The starting design was a 63-residue, three-helix minibinder modelled against a Clp R domain-containing protein from Arthrobacter.

Target sequence: MFERFAPSARETVTSAVHEAQIRGDRRIGTDHLFIGMLHDQEIVDALGVTLRHALDVDADLDSTALRAIGLNISGAASAWSTPPRMSRTAFSTGAKNVMRSALATAVASHSGTIKVHHIAVALLRLKAPDPAAALAAGLGIDATEAIAKLTRSEAA

Starting binder: MDYAGYELFARPLAELADFMVEVARELGFSEEEARRLRNDFLGDPSEMREEYIRLLEEREERR

This is the structural model for those sequences.
Amino acid sequence: MFERFAPSARETVTSAVHEAQIRGDRRIGTDHLFIGMLHDQEIVDALGVTLRHALDVDADLDSTALRAIGLNISGAASAWSTPPRMSRTAFSTGAKNVMRSALATAVASHSGTIKVHHIAVALLRLKAPDPAAALAAGLGIDATEAIAKLTRSEAA
Amino acid sequence: MDYAGYELFARPLAELADFMVEVARELGFSEEEARRLRNDFLGDPSEMREEYIRLLEEREERR
């Protein structure tokens, strides 16, 4: 029983790390994985959203969070976000659980390969207040419908 | 090449790979199968550096 990483599944993870890095985030979260999977055109087609659209929605969510923190902290949060070079990041527990679920699903289905849709289904099952769920809601994605499309494609 | 940025990119990937090895063992992978999964995920060092460069180029195109 051997499992491999499909190129697009690997790219989902590496782009998530890079996205968190360029934003200065301390954690690579489920939102970064969500954005990362949109490098795969089959995922884009199934969800009906683009990478650019997701980046715009995510930026709006971040802006709202910063304003809320600023109102509670008198605007100190934004002035303290200085990403000169040193933010060491780690995957969040939620992101690790997504990857655990993706591998478990690939094994259970005898796929032989971890594919991007295994990651996508795990992400789409997340519920509020998870960051990926917030992003999916902001994008107007019907998680049940999206999962059905992705799993129907696999059954073919 | 931005060596400090590359280390910040590569380190969490190696940490995730170690986590995935533990998950694989829980799912019944042999030590050899888990090691092969880890190596397939990480690739060799030149492949990881090429991936980082590709992502940097993608970011510049988004501007």

Binder helix 1 lay along a largely nonpolar stretch of the target, including V17, F91, M99 and L103, flanked by R88, K96 and R100. Helix 2 met the target's N-terminal loop, and helix 3 crossed target T14, H18 and I22. All structures came from modelling, and their effects on binding were computed, not measured. Each trial altered the binder and was compared with the current lead, initially the starting design.

## Trial 1: V23F and F29V

Binder V23 rested against target R100 and L103, and F29 against E3 and V107. With both replaced, the design was predicted to bind more weakly. F23 kept the same partners, but V29 only grazed V107, and binder E26 lost its salt bridge to target R100. Redistributing bulk may have unsettled this end of the helix.

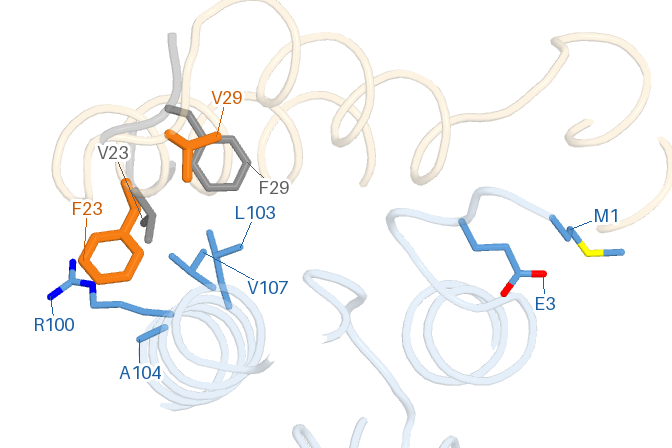
V23F and F29V near target E3, R100, L103 and V107, with old side chains gray, new ones orange and target residues blue. These views use one predicted model apiece and draw its polar contacts as dashes; the discussion ignores those that don't recur across predictions.

## Trial 2: L16N

Binder L16 nestled against target F91 and M99. Predicted binding was far weaker with asparagine, and the binder could not be placed reliably. A polar amide probably suited this nonpolar site poorly, giving up water without finding hydrogen-bond partners.

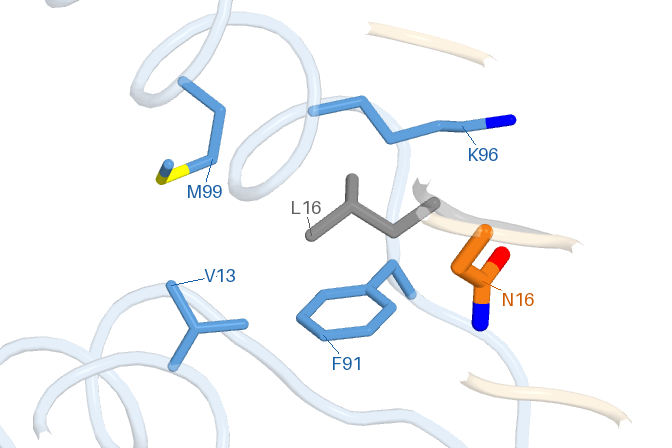
L16N laid onto the earlier design's pose, near target F91 and M99.

## Trial 3: E15K and D40W

Binder E15 brushed target R88, T89 and A90, while D40 formed a salt bridge with R4 and a hydrogen bond to the F5 backbone. The pair was predicted to bind more weakly. K15 found no stable partner, and W40 leaned on R4 without either polar interaction. The lost hydrogen bond, tryptophan's bulk or added positive charge near R88 could each have contributed.

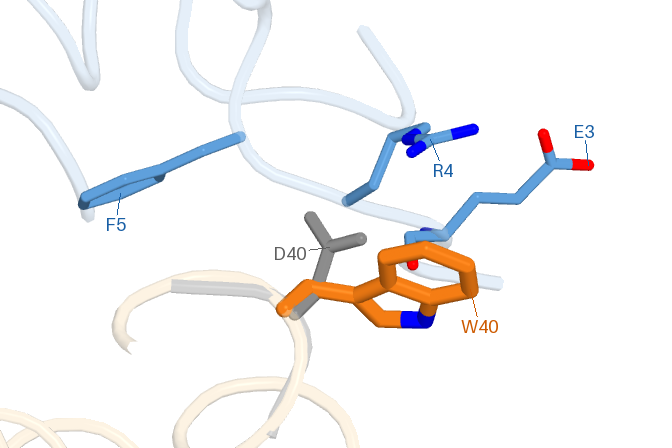
D40W beside target E3, R4 and F5.

## Trial 4: L8A

Binder L8 made only glancing contact with target Q21 and the loop around R88. Alanine left predicted binding about the same. It skimmed target V17 and Q21, suggesting that the leucine had contributed little.

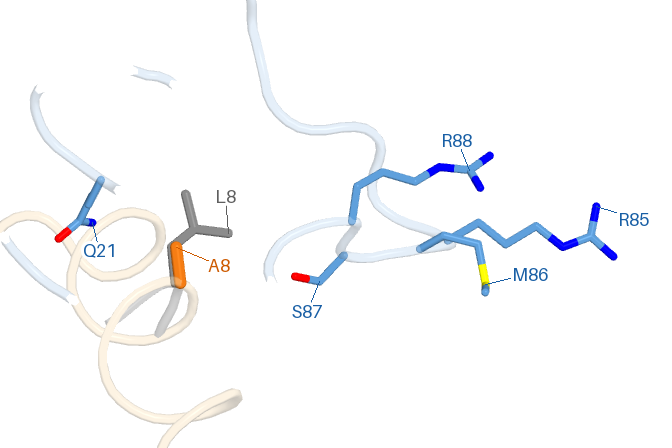
L8A near target Q21, S87 and R88.

## Trial 5: F29M

The binder's F29 sat in a loop against target E3 and V107. Predicted binding hardly changed. Methionine retained E3 but not V107, so an aromatic ring seemed dispensable here.

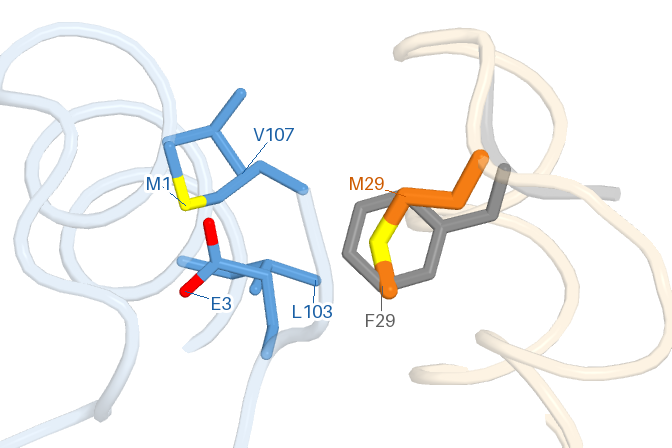
F29M near target E3 and V107.

## Trial 6: P12W and E51H

Binder P12 fitted against target I28 and F91, and E51 hydrogen-bonded to T14. Together, the replacements gave much weaker predicted binding. W12 reached V17, Q21, I28 and A90 but not F91, while H51 kept the T14 bond and touched target E11. Tryptophan may have crowded a site suited to small residues, although its effect was not separated from the histidine's.

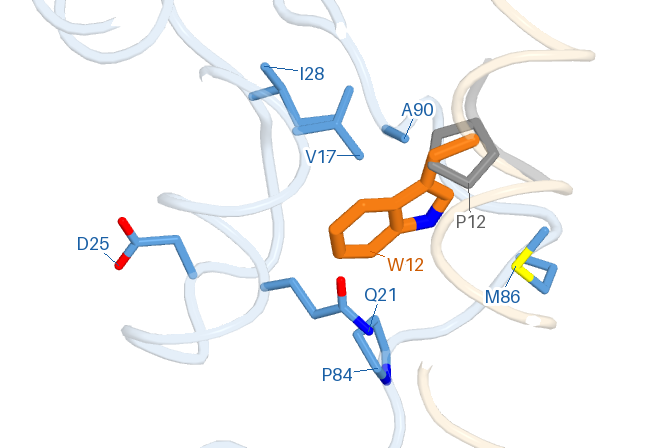
P12W among target V17, Q21, I28 and A90.

## Trial 7: F9N

The ring of binder F9 covered target T14, V17 and H18. This variant was predicted to bind far more weakly. N9 touched H18 and Q21, with a backbone hydrogen bond to the latter, but left T14 and V17. That bond apparently could not compensate for the ring's broad nonpolar surface.

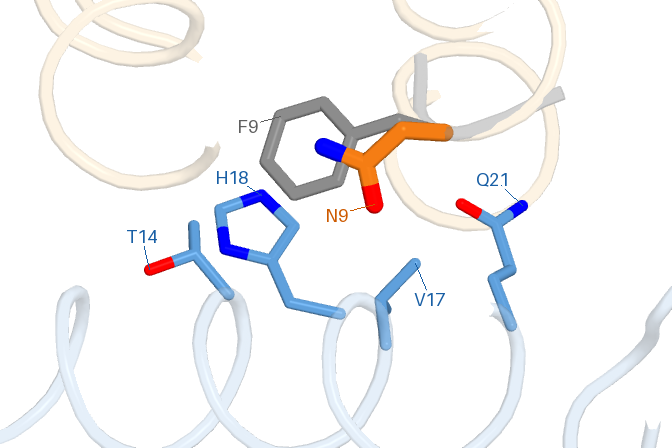
F9N beside target T14, V17, H18 and Q21.

## Trial 8: L13K and R59F

Binder L13 contacted target V13, T14 and V17, and R59 lay against I22. Predicted binding weakened. F59 stayed on I22, whereas K13 hydrogen-bonded to T14 and lost both valines. Placing a charge on this nonpolar patch was a plausible cause, though neither replacement was tested alone.

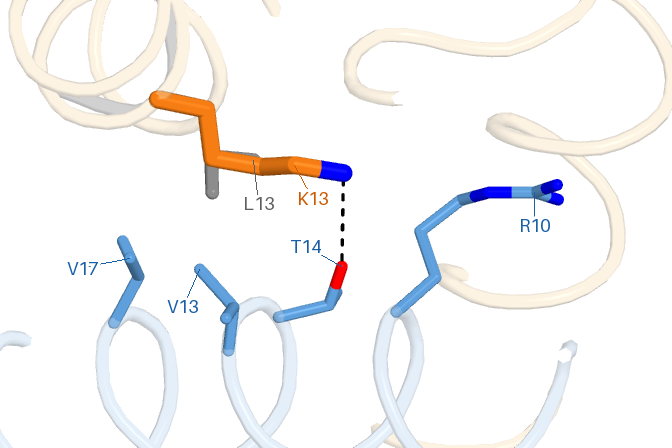
L13K near target V13, T14 and V17.

## Trial 9: F41S

Binder F41 lay against target F5, R10 and V13, its backbone hydrogen-bonded to R10. With serine, the design was predicted to bind more weakly. Only the F5 contact survived, and neighbouring binder D40 lost its bond to the F5 backbone. The large ring probably helped seat helix 2.

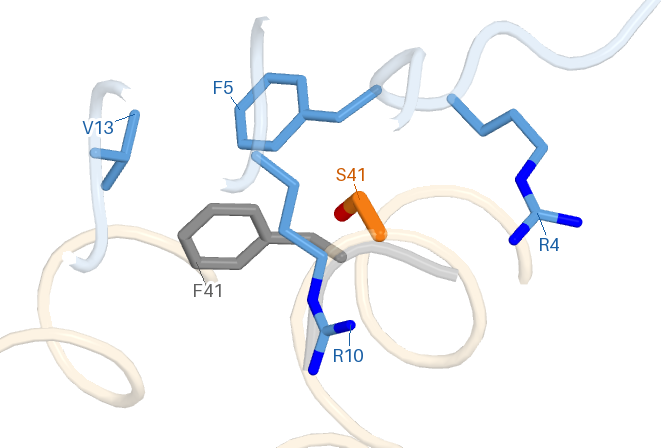
F41S near target F5, R10 and V13.

## Trial 10: R11L and E26F

Binder R11 lay against target R88 despite their like charges, and E26 formed a salt bridge with R100. The result was far weaker predicted binding. L11 scarcely reached R88, and F26 had no lasting target contact. Losing the salt bridge and the packing against R88 may have outweighed any relief from repulsion.

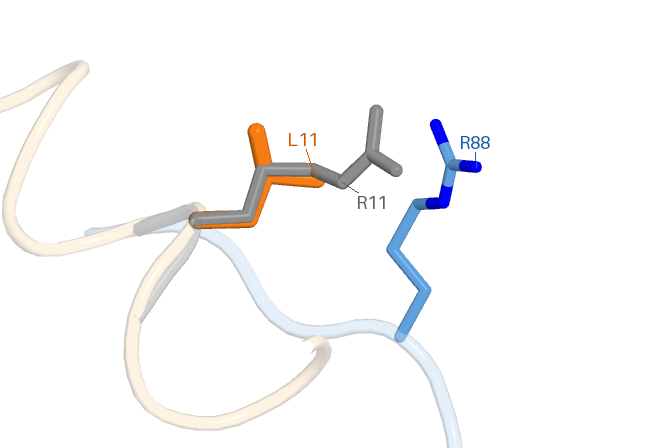
R11L beside target R88.

## Trial 11: L16A and V23Y

Binder L16 touched target F91 and M99, while V23 touched R100 and L103. Predicted binding stayed roughly level. A16 retained F91, Y23 met K96 and R100, and binder F19 picked up F91 and M99. This repacking may have made up for the smaller side chain. It also suggested that asparagine's difficulty at position 16 was polarity more than size.

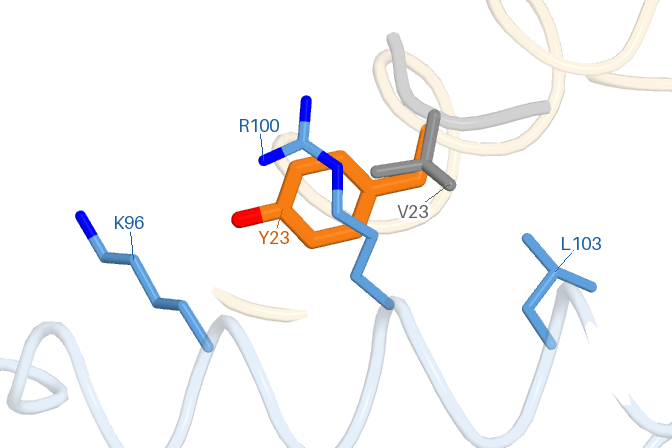
V23Y near target K96, R100 and L103.

## Trial 12: E15R and E26Q

Binder E15 sat at the fringe of the target's R88 loop, and E26 paired with R100. The double replacement was predicted to bind much more weakly, with no dependable bound arrangement. New contacts could not be assigned, but removing acids and adding arginine opposite a basic surface was probably unfavourable.

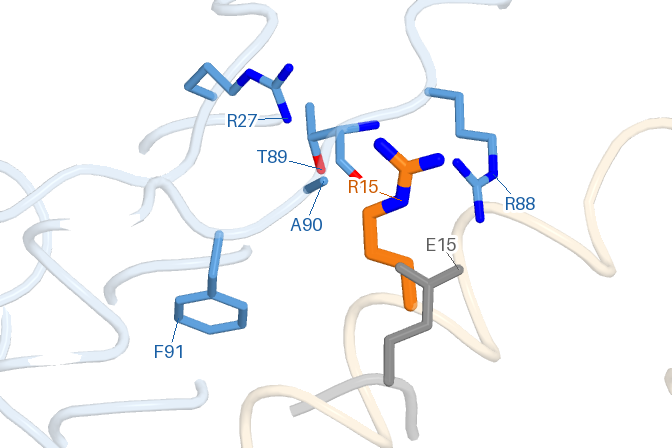
E15R laid onto the earlier design's pose, near target R88, T89 and A90.

## Trial 13: R59H

Binder R59, on helix 3, rested against target I22. The histidine variant was predicted to bind more tightly and became the current lead. H59 touched the same isoleucine, so the contacts did not explain the gain.

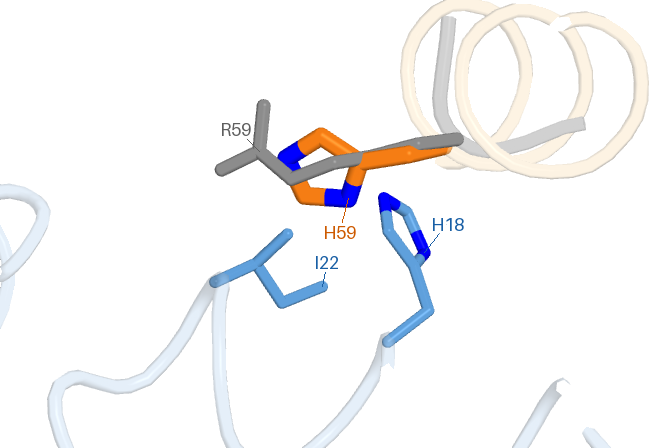
R59H beside target H18 and I22.

## Trial 14: P12S and L56S

In the current lead, binder P12 contacted target I28 and F91, and L56 contacted H18. Predicted binding was stronger, and both serines were carried forward alongside H59. S12 hydrogen-bonded to the target's T89 backbone and S56 to H18. Binder F9 also gained a backbone bond to target Q21, and E15 settled against R88. Small hydroxyl side chains may have allowed a closer fit, and removing proline may have relaxed helix 1, but the credit could not be divided.

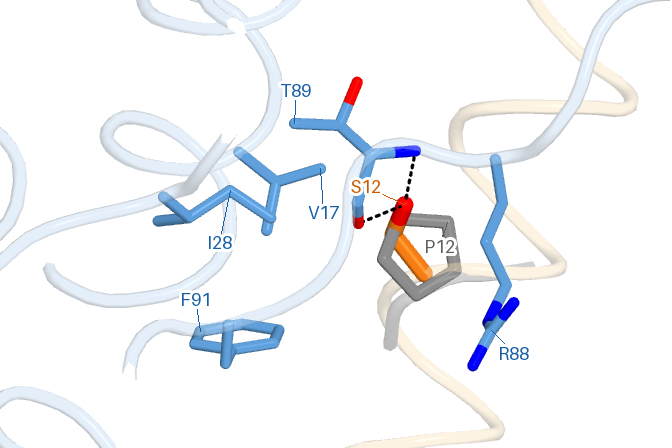
P12S near target I28, T89 and F91.

## Trial 15: D40S and E58R

Binder D40 touched target R4 and bonded to the F5 backbone, while E58 hydrogen-bonded to H39 near the like-charged E11. The pair made little difference to predicted binding, and the current lead stood. S40 preserved the aspartate's contacts, suggesting that a small polar group sufficed. R58 formed a salt bridge with E11 and hydrogen bonds to S15 and H39, without evident benefit.

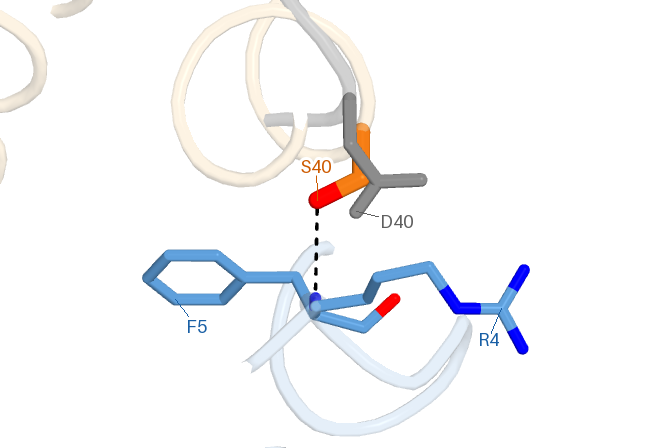
D40S beside target R4 and F5.

## Trial 16: L13F and F29L

Binder L13 now lay against target T14 and V17, and F29 against E3 and V107. This combination was predicted to bind more weakly. F13 contacted R10, V13 and T14 but not V17, L29 kept only V107, and helix 2 lost contacts with target M1 and F2. Since position 29 had tolerated methionine, bulk at 13 was the likelier, though unproven, cause.

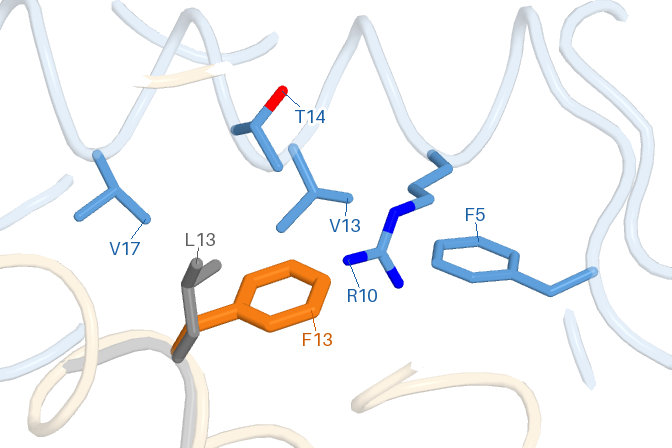
L13F among target R10, V13, T14 and V17.

## Trial 17: E58R

Binder E58, bonded to target H39 and close to E11, was replaced on its own. Predicted binding was essentially unchanged. Arginine kept the H39 bond and formed a salt bridge with E11, perhaps too exposed to water to add much. This implied that D40S had also been roughly neutral.

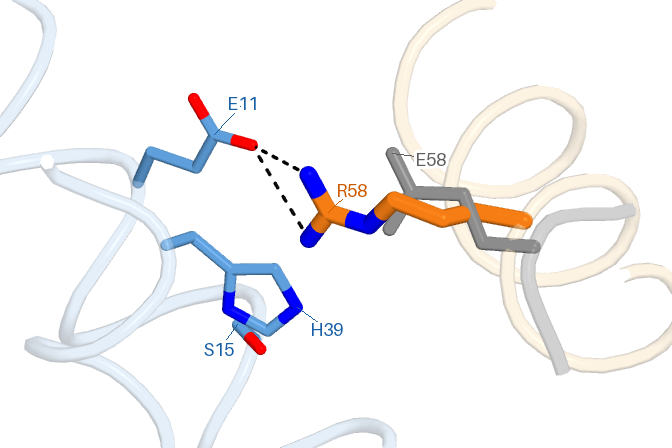
E58R near target E11, S15 and H39.

## Trial 18: E33R

Binder E33 hydrogen-bonded to the backbone of target M1. The charge reversal had no appreciable effect on predicted binding. R33 merely grazed M1 and F2, so the bond to this probably mobile terminus seemed to matter little.

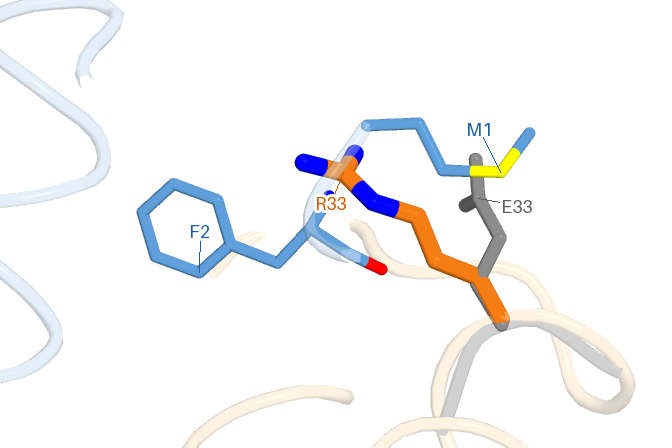
E33R near target M1 and F2.

## The overall design and the target's preferences

The best design came from trial 14 and carried P12S, L56S and R59H. It was predicted to bind far more tightly than the starting design, with a confidently modelled interface.

Final binder: MDYAGYELFARSLAELADFMVEVARELGFSEEEARRLRNDFLGDPSEMREEYIRLSEEHEERR

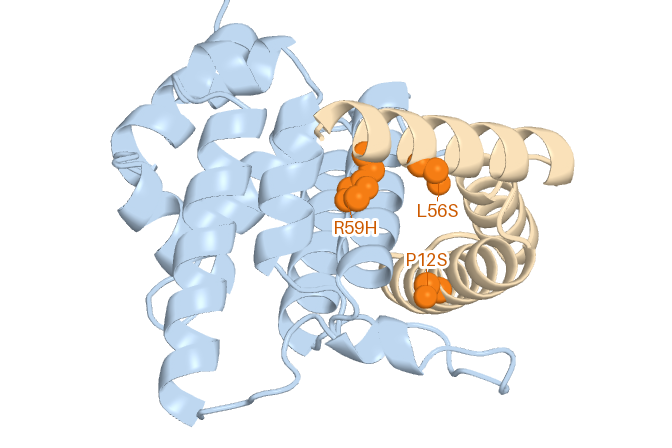
The whole final complex, with the target pale blue, the binder pale orange and side chains that differ from the start as orange spheres.

The predictions favoured a nonpolar core: binder F9 over target T14, V17 and H18, F41 against F5, R10 and V13, and a nonpolar residue at 16 facing F91. These had the clearest support, since single polar replacements at each weakened predicted binding. Paired trials also favoured leucine over lysine or phenylalanine at 13. Binder F19, M20 and L27 extended this surface but were never varied.

Around the core, the predictions favoured serines at 12 and 56, bonded to target T89 and H18, histidine at 59 against I22, and a small polar residue at 40 able to bond to the F5 backbone. They also favoured keeping binder E15 and E26, which in the final model paired with target R88, K96 and R100, although both were only changed in combination. Binder positions 8, 29, 33 and 58 each tolerated a single replacement. The changes to avoid, according to the predictions, were polar groups in the core, large aromatics at 12, 13 or 40, and loss of the acids facing the target's basic rim.